Target: holo-[acyl-carrier-protein] synthase from Chloroflexota.

Target sequence: MTNAIGVDIIENHRIELAIQKHGSRFLNRVFTSQELQYCKGRIPSLAVRWAAKESVGKAFGTGISGISFTDIEVVCDEHGKPFIVLHGNAKRLASEKGFNTVHVSLSHTRETSIAFVVID

Starting binder: DITVKSKKLDGDTLTVTLNDKDNDTLVLSLKDMKEEEQGKDEVAYSKDVTIKSGERIHVMMNLDKKTGKFLVIVYILPQQ

Structure prediction before any mutation:
């Protein structure tokens, strides 16, 4: 049974601009070390993970308020399939709301990234 | 916090100037960096560097081999 959904779309260049303006502050506050290592500096890969984190916040109904972006981690299996792993306050909030599994689908072009989240 | 002020790739020498506390300039040989294929026409080079402040950073360059365009990304490594 679906308990919540969230979707977010972002222009990839917005992530590039954020990196140019804020550098390590943006990267370290938004992405986990594993996410940074996986993305290898590819802007669309970073942008779609930003969209995934925003989508989870929308599905929670609170936005990212009270949770860190790094509490919402996109992990890929050996075939590149993405999963959401929740940490810290995001994990606690999901438990309080009775959320069991956070499903995600990611897609991007050279210019735009989208993430869709379904929580059951 | 650290941003990239300027970047230049000349042959296999990558020069990066940082907007950081000490205005560090990094001169890196691609031969001394970790190389990873990212697709048919894309390659990433990375290296961990200690800057003047003592902070350890990860420097990554993504190069589009067809166009010669590249992006440099810097982030601070977790302290152990």
């Amino acid at each position: 049974m679906t308990n919540a959904i969230g979707v977010d779309i972002i222009e990839n260049h917005r992530i590039e601009l954020a990196i140019q303006k804020h550098g390590s502050r943006f990267l370290n506050r938004v992405f986990t070390s594993q996410e940074l290592q996986y993305c290898k500096g590819r802007i669309p890969s970073l942008a779609v993970r930003w969209a995934a984190k925003e989508s989870v916040g929308k599905a929670f109904g609170t936005g990212i308020s009270g949770i860190s972006f790094t509490d919402i981690e996109v992990v890929c299996d050996e075939h590149g399939k993405p999963f959401i792993v929740l940490h810290g306050n995001a994990k606690r909030l999901a438990s309080e709301k009775g959320f069991n599994t956070v499903h995600v689908s990611l897609s991007h072009t050279r210019e735009t990234s989208i993430a869709f989240v379904v929580i059951d | 916090d650290i941003t990239v002020k300027s970047k230049k790739l000349d042959g296999d020498t990558l020069t990066v100037t940082l907007n950081d506390k000490d205005n560090d300039t990094l001169v890196l040989s691609l031969k001394d960096m970790k190389e990873e294929e990212q697709g048919k026409d894309e390659v990433a080079y990375s290296k961990d560097v200690t800057i003047k402040s003592g902070e350890r950073i990860h420097v990554m360059m993504n190069l589009d081999k067809k166009t010669g365009k590249f992006l440099v990304i810097v982030y601070i490594l977790p302290q152990q």

All structures and effects on binding below were computed by a prediction model, so they are plausible estimates rather than measurements.

## Candidate 1: N62E

In the starting design, the first reference, binder Asn62 on strand 6 hydrogen-bonded to the backbone of target Lys40 and Gly41 and rested against Gly41. With N62E, the candidate ranked far lower. The binder could no longer be placed reliably, perhaps because glutamate is longer, charged and unable to donate a hydrogen bond to this target loop.

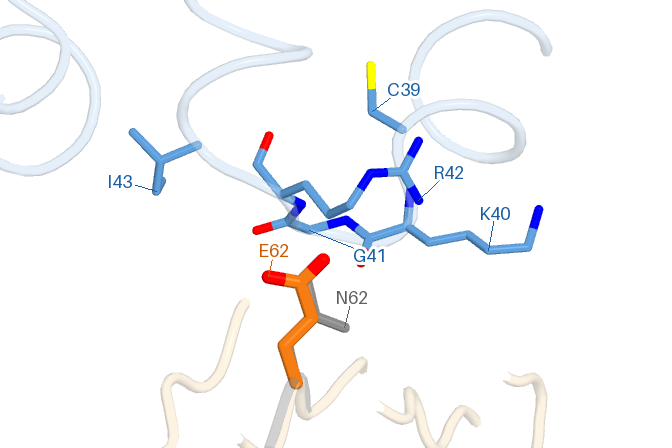
N62E overlaid on the reference pose, with the old side chain in gray, the new one in orange and target Cys39 to Ile43 in blue. Only one of the repeated predictions is pictured each time, with dashes for its possible hydrogen bonds; a bond that most other predictions lack is treated as absent in the text.

## Candidate 2: I76E

I76E changed a strand 7 residue that lay against target Ser24 and hydrogen-bonded through its backbone to Asn28. Predicted affinity rose, and this candidate became the reference. Glu76 kept those contacts and added a hydrogen bond to Ser24, suggesting that this polar patch of helix suited an acceptor better than a hydrocarbon.

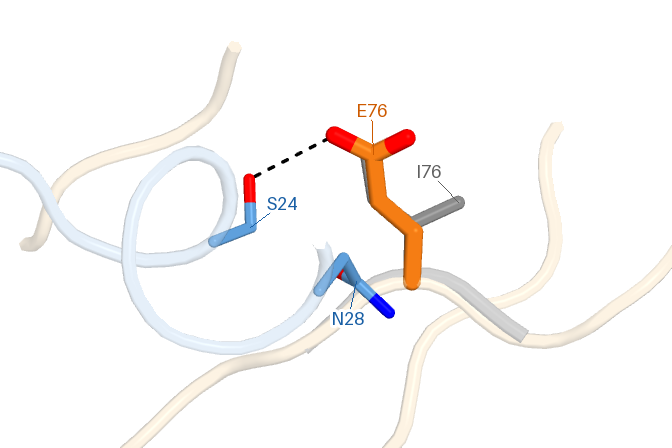
I76E beside target Ser24 and Asn28.

## Candidate 3: N62L

Binder Asn62, which in the new reference bonded to the backbone of target Gly41, received the mutation N62L. The modelled interface deteriorated sharply, and no dependable binding mode emerged. Leucine is close to asparagine in size, so the missing polar amide was the likely cause.

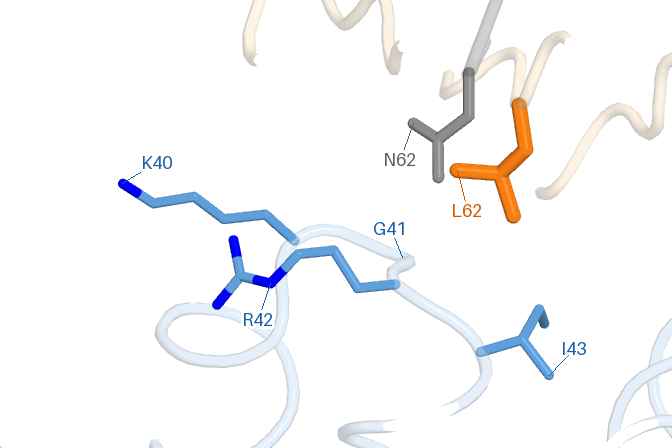
N62L with target Lys40 to Ile43.

## Candidate 4: N62F

N62F put an aromatic ring in place of the same amide and its bond to target Gly41. This candidate ranked far below the reference, with its position on the target uncertain. The ring could not supply that hydrogen bond and may also have crowded the loop.

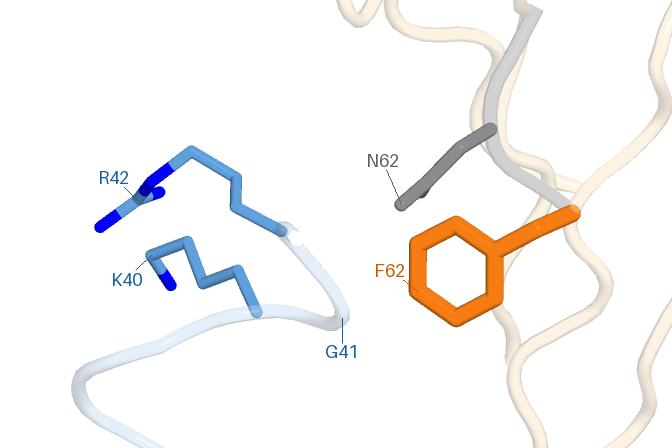
N62F near target Lys40, Gly41 and Arg42.

## Candidate 5: N62K

With N62K, a long, positively charged side chain replaced the asparagine that held target Gly41. Predicted affinity fell steeply. Lys62 leaned on target Ile43 instead, and the binder shifted: its Ile2, Thr3 and Gln38 lost contacts with target Ser24, His22 and Lys40, respectively. Lysine can donate hydrogen bonds, but probably reached too far to reproduce the original geometry.

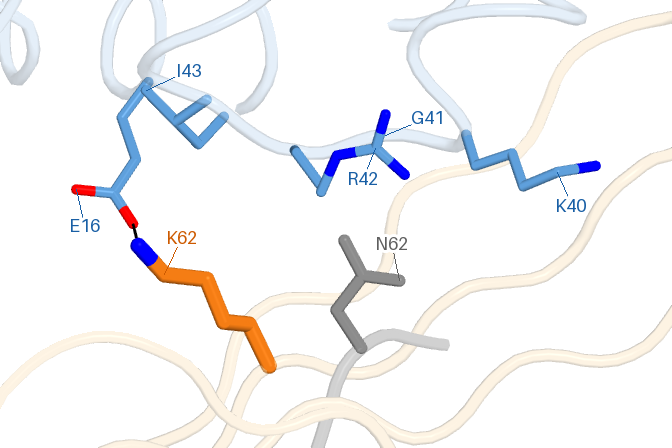
N62K with target Glu16 and Lys40 to Ile43.

## Candidate 6: N62A

N62A trimmed the side chain bonded to target Gly41 down to a methyl group. The candidate ranked much lower and had no reliably predicted placement. Since alanine is too small to crowd the loop, loss of the short amide was the simplest explanation for all the results at this position.

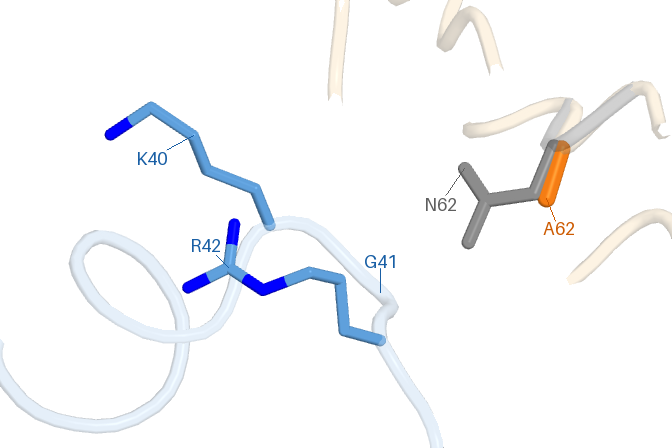
N62A overlaid on the reference pose, with target Lys40, Gly41 and Arg42.

## Candidate 7: Q38Y

On strand 4, binder Gln38 hydrogen-bonded to the backbone of target Lys40 and touched both Lys40 and Arg42. Under Q38Y, the modelled interface deteriorated. Tyr38 still touched both residues but lacked the hydrogen bond, for which its ring apparently did not compensate.

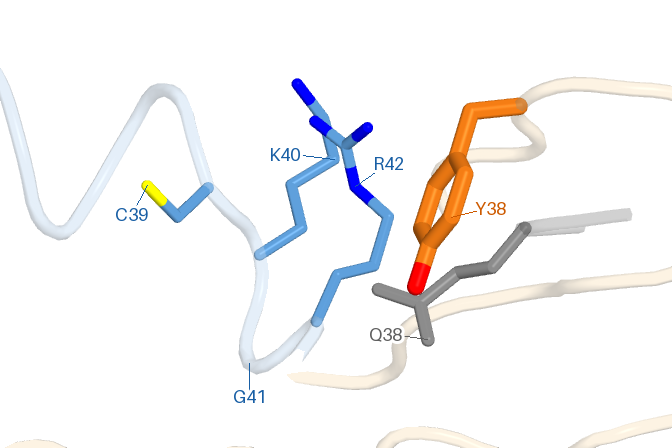
Q38Y alongside target Cys39 to Arg42.

## Candidate 8: E42D

E42D shortened an acidic residue on strand 5 that had no consistent contact with the target. The candidate ranked higher and became the reference, carrying I76E with it. Binder Asp42 now met target Arg42, and the shorter side chain may have held its negative charge better against that basic residue. Elsewhere, binder Ile73 moved from target Gly41 to Leu27, while Gln38 and Asn62 lost their bonds to target Lys40 and Gly41, respectively, so the contacts explained the gain only in part.

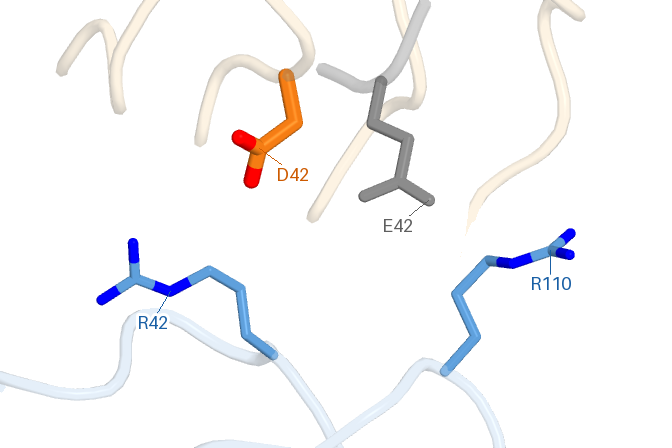
E42D with target Arg42 and Arg110.

## Candidate 9: E76I

E76I restored isoleucine where binder Glu76 bonded to target Ser24 through its side chain and to Asn28 through its backbone. A large fall in predicted affinity followed. Ile76 kept the packing and the backbone bond but lost the bond to Ser24, and binder Gln38, Asn62 and Ile73 returned to their earlier contacts. The result reinforced the inference that the carboxylate mattered here.

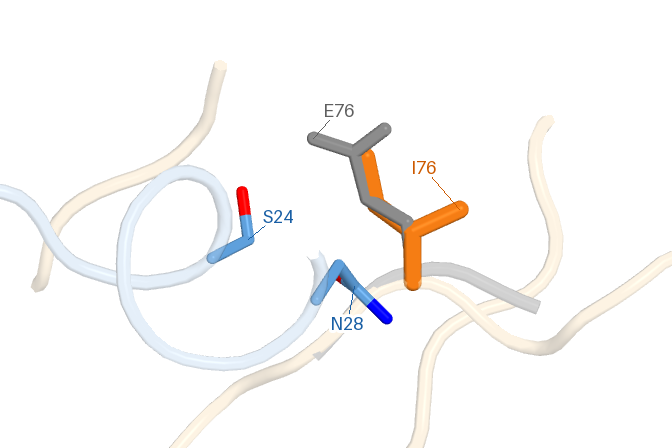
E76I next to target Ser24 and Asn28.

## Candidate 10: E37Q

Binder Glu37 on strand 4 made no lasting contact with the target, and E37Q removed its charge. The candidate ranked lower. Gln37 found no stable partner either, although binder Asn62 regained its bond to target Gly41 and Ile73 moved from target Leu27 back to Gly41. These contacts did not explain the decline.

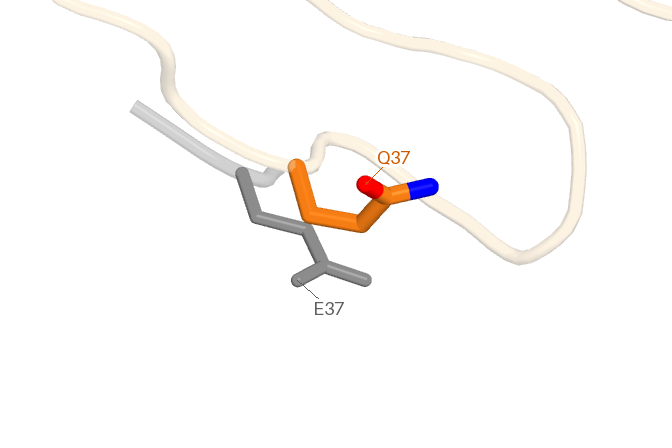
E37Q, with no target residue near enough to draw.

## Candidate 11: E76G

E76G removed the side chain that lay against target Ser24 and bonded to it, at the position whose backbone held Asn28. The modelled interface deteriorated severely, leaving no trustworthy arrangement of the two proteins. Besides giving up the carboxylate, glycine may have made strand 7 too flexible.

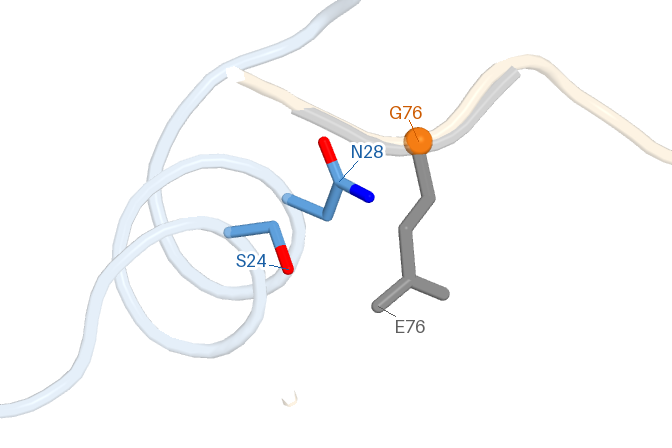
E76G with target Ser24 and Asn28.

## Candidate 12: M60Q

Binder Met60 on strand 6 rested against target Lys40, and M60Q substituted a polar side chain of similar length. The modelled interface improved, so M60Q joined I76E and E42D in the reference. Gln60 hydrogen-bonded to the Lys40 backbone, which probably suited the loop better than nonpolar contact alone.

The neighbors also rearranged. Binder Gln38 regained its bond to target Lys40, and Leu71 reached target Gln20. Binder Asn62 traded its bond to Lys40 and its packing against Gly41 for a bond to the Gly41 backbone, while binder Glu36 stopped packing against Lys40.

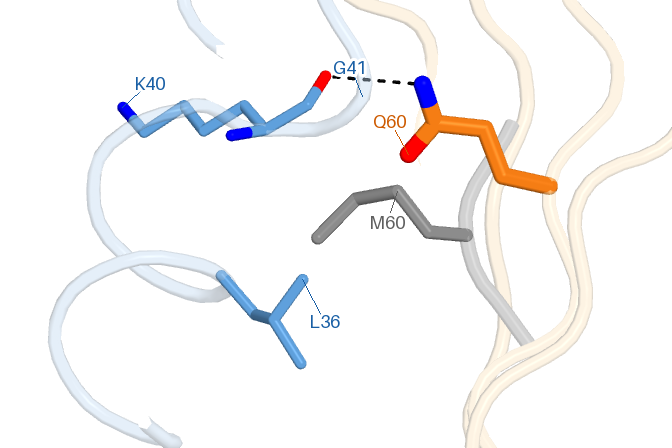
M60Q with target Leu36, Lys40 and Gly41.

## Candidate 13: D1Y

D1Y altered the binder's N-terminal residue, which touched target Arg25. Predicted affinity was essentially unchanged, and the reference kept Asp1. Tyr1 spread across target Ser24, Arg25 and Arg29, but extra contact at a presumably mobile chain end seemed to be worth little.

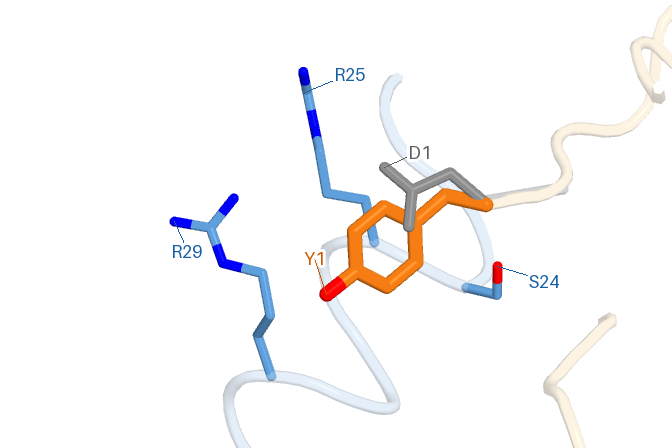
D1Y beside target Ser24, Arg25 and Arg29.

## Candidate 14: Q38V

Q38V placed a short, branched side chain where binder Gln38 bonded to the backbone of target Lys40 and touched Arg42. Predicted affinity fell. Val38 contacted both residues without a hydrogen bond. Binder Glu36, Gln60 and Asn62 gained contacts with Lys40, while Leu71 lost target Gln20. As with tyrosine, the missing amide was the likely cost.

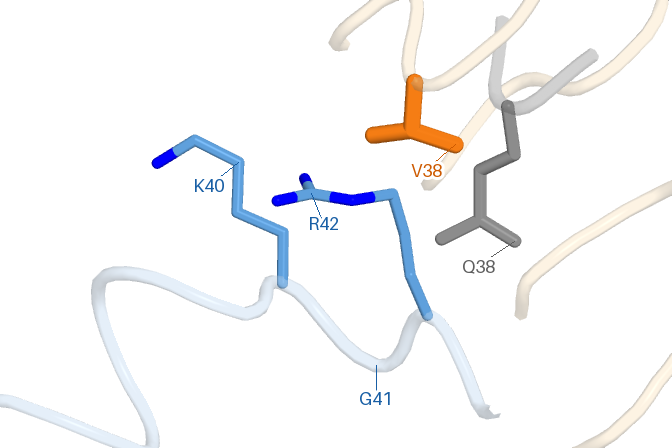
Q38V near target Lys40, Gly41 and Arg42.

## Candidate 15: I73L

On strand 7, binder Ile73 sat against target Gly41, and I73L swapped it for its isomer. The candidate ranked about level with the reference and was not carried forward. Leu73 touched target Leu27 as well as Gly41, suggesting room for either aliphatic shape.

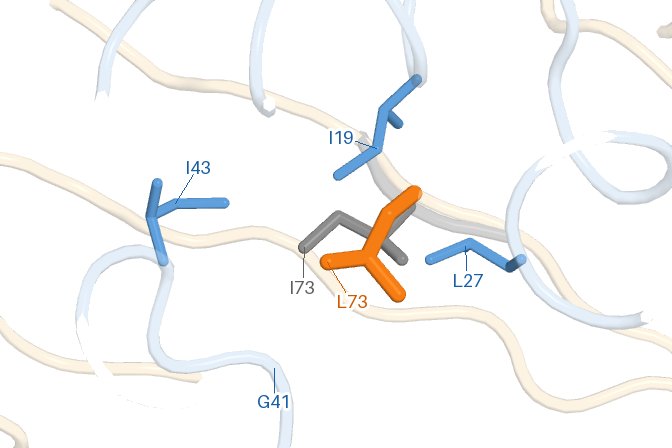
I73L among target Ile19, Leu27, Gly41 and Ile43.

## Candidate 16: Y75E

Y75E put an acid in place of binder Tyr75, which lay against target Leu27 and Leu36 from strand 7. Predicted affinity fell a long way, and the complex could not be modelled with confidence. The leucines probably needed a broad nonpolar partner, whereas burying a charge against them would be costly.

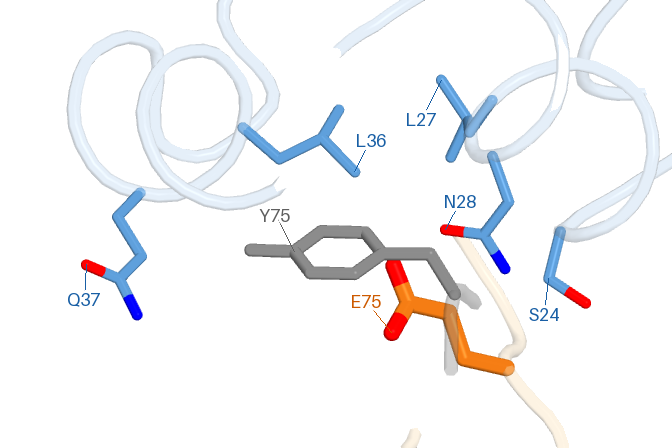
Y75E with target Ser24, Leu27, Asn28, Leu36 and Gln37.

## Candidate 17: L71H

Binder Leu71, also on strand 7, nestled against target Glu16, Gln20 and Ile43. With L71H, the modelled interface deteriorated greatly, and the binder had no well-defined position. A flat, polar ring likely fitted poorly against Ile43 and the aliphatic parts of the other side chains.

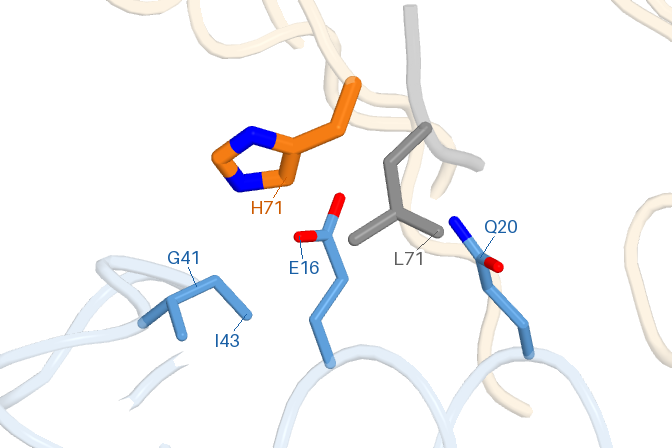
L71H with target Glu16, Gln20, Gly41 and Ile43.

## Final design

Candidate 12, combining E42D, M60Q and I76E, was the best overall and ranked far higher than the starting binder.

Final sequence: DITVKSKKLDGDTLTVTLNDKDNDTLVLSLKDMKEEEQGKDDVAYSKDVTIKSGERIHVQMNLDKKTGKFLVIVYELPQQ

Its interface was predicted with confidence. The final model also showed salt bridges from binder Asp42 to target Arg110 and from binder Glu36 to target Lys40, with binder Pro78 resting on target Ser33.

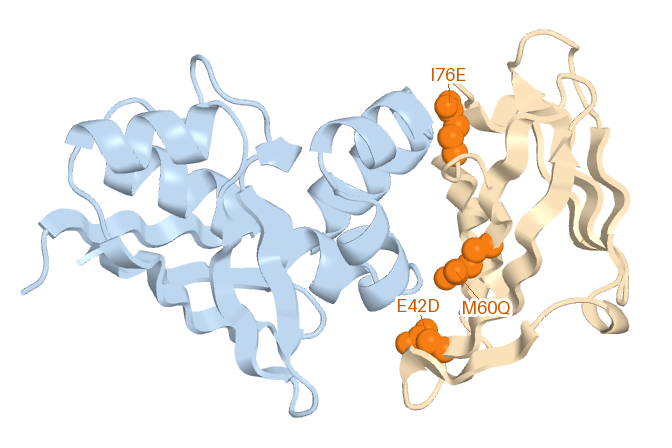
The final complex, with the target in pale blue, the binder in pale orange and the side chains changed by E42D, M60Q and I76E as orange spheres.

## What the target wanted from a binder

The predictions favored amides facing the backbone of the target's Lys40–Gly41 loop: asparagine at binder position 62 and glutamine at 38 and 60. Next to these, they favored nonpolar contact along strand 7, with binder Leu71 against target Ile43, isoleucine or leucine at 73, and Tyr75 over target Leu27 and Leu36. Acids were preferred at binder position 76, where glutamate bonded to target Ser24, and at 42, where the shorter aspartate lay near target Arg42 and Arg110.

The models argued most strongly against replacing binder Asn62, putting histidine at 71 or glutamate at 75, and giving up the carboxylate at 76. Replacing Gln38 or neutralizing Glu37 carried a smaller predicted cost, the latter for unclear reasons, and an aromatic ring at the N terminus brought no predicted gain.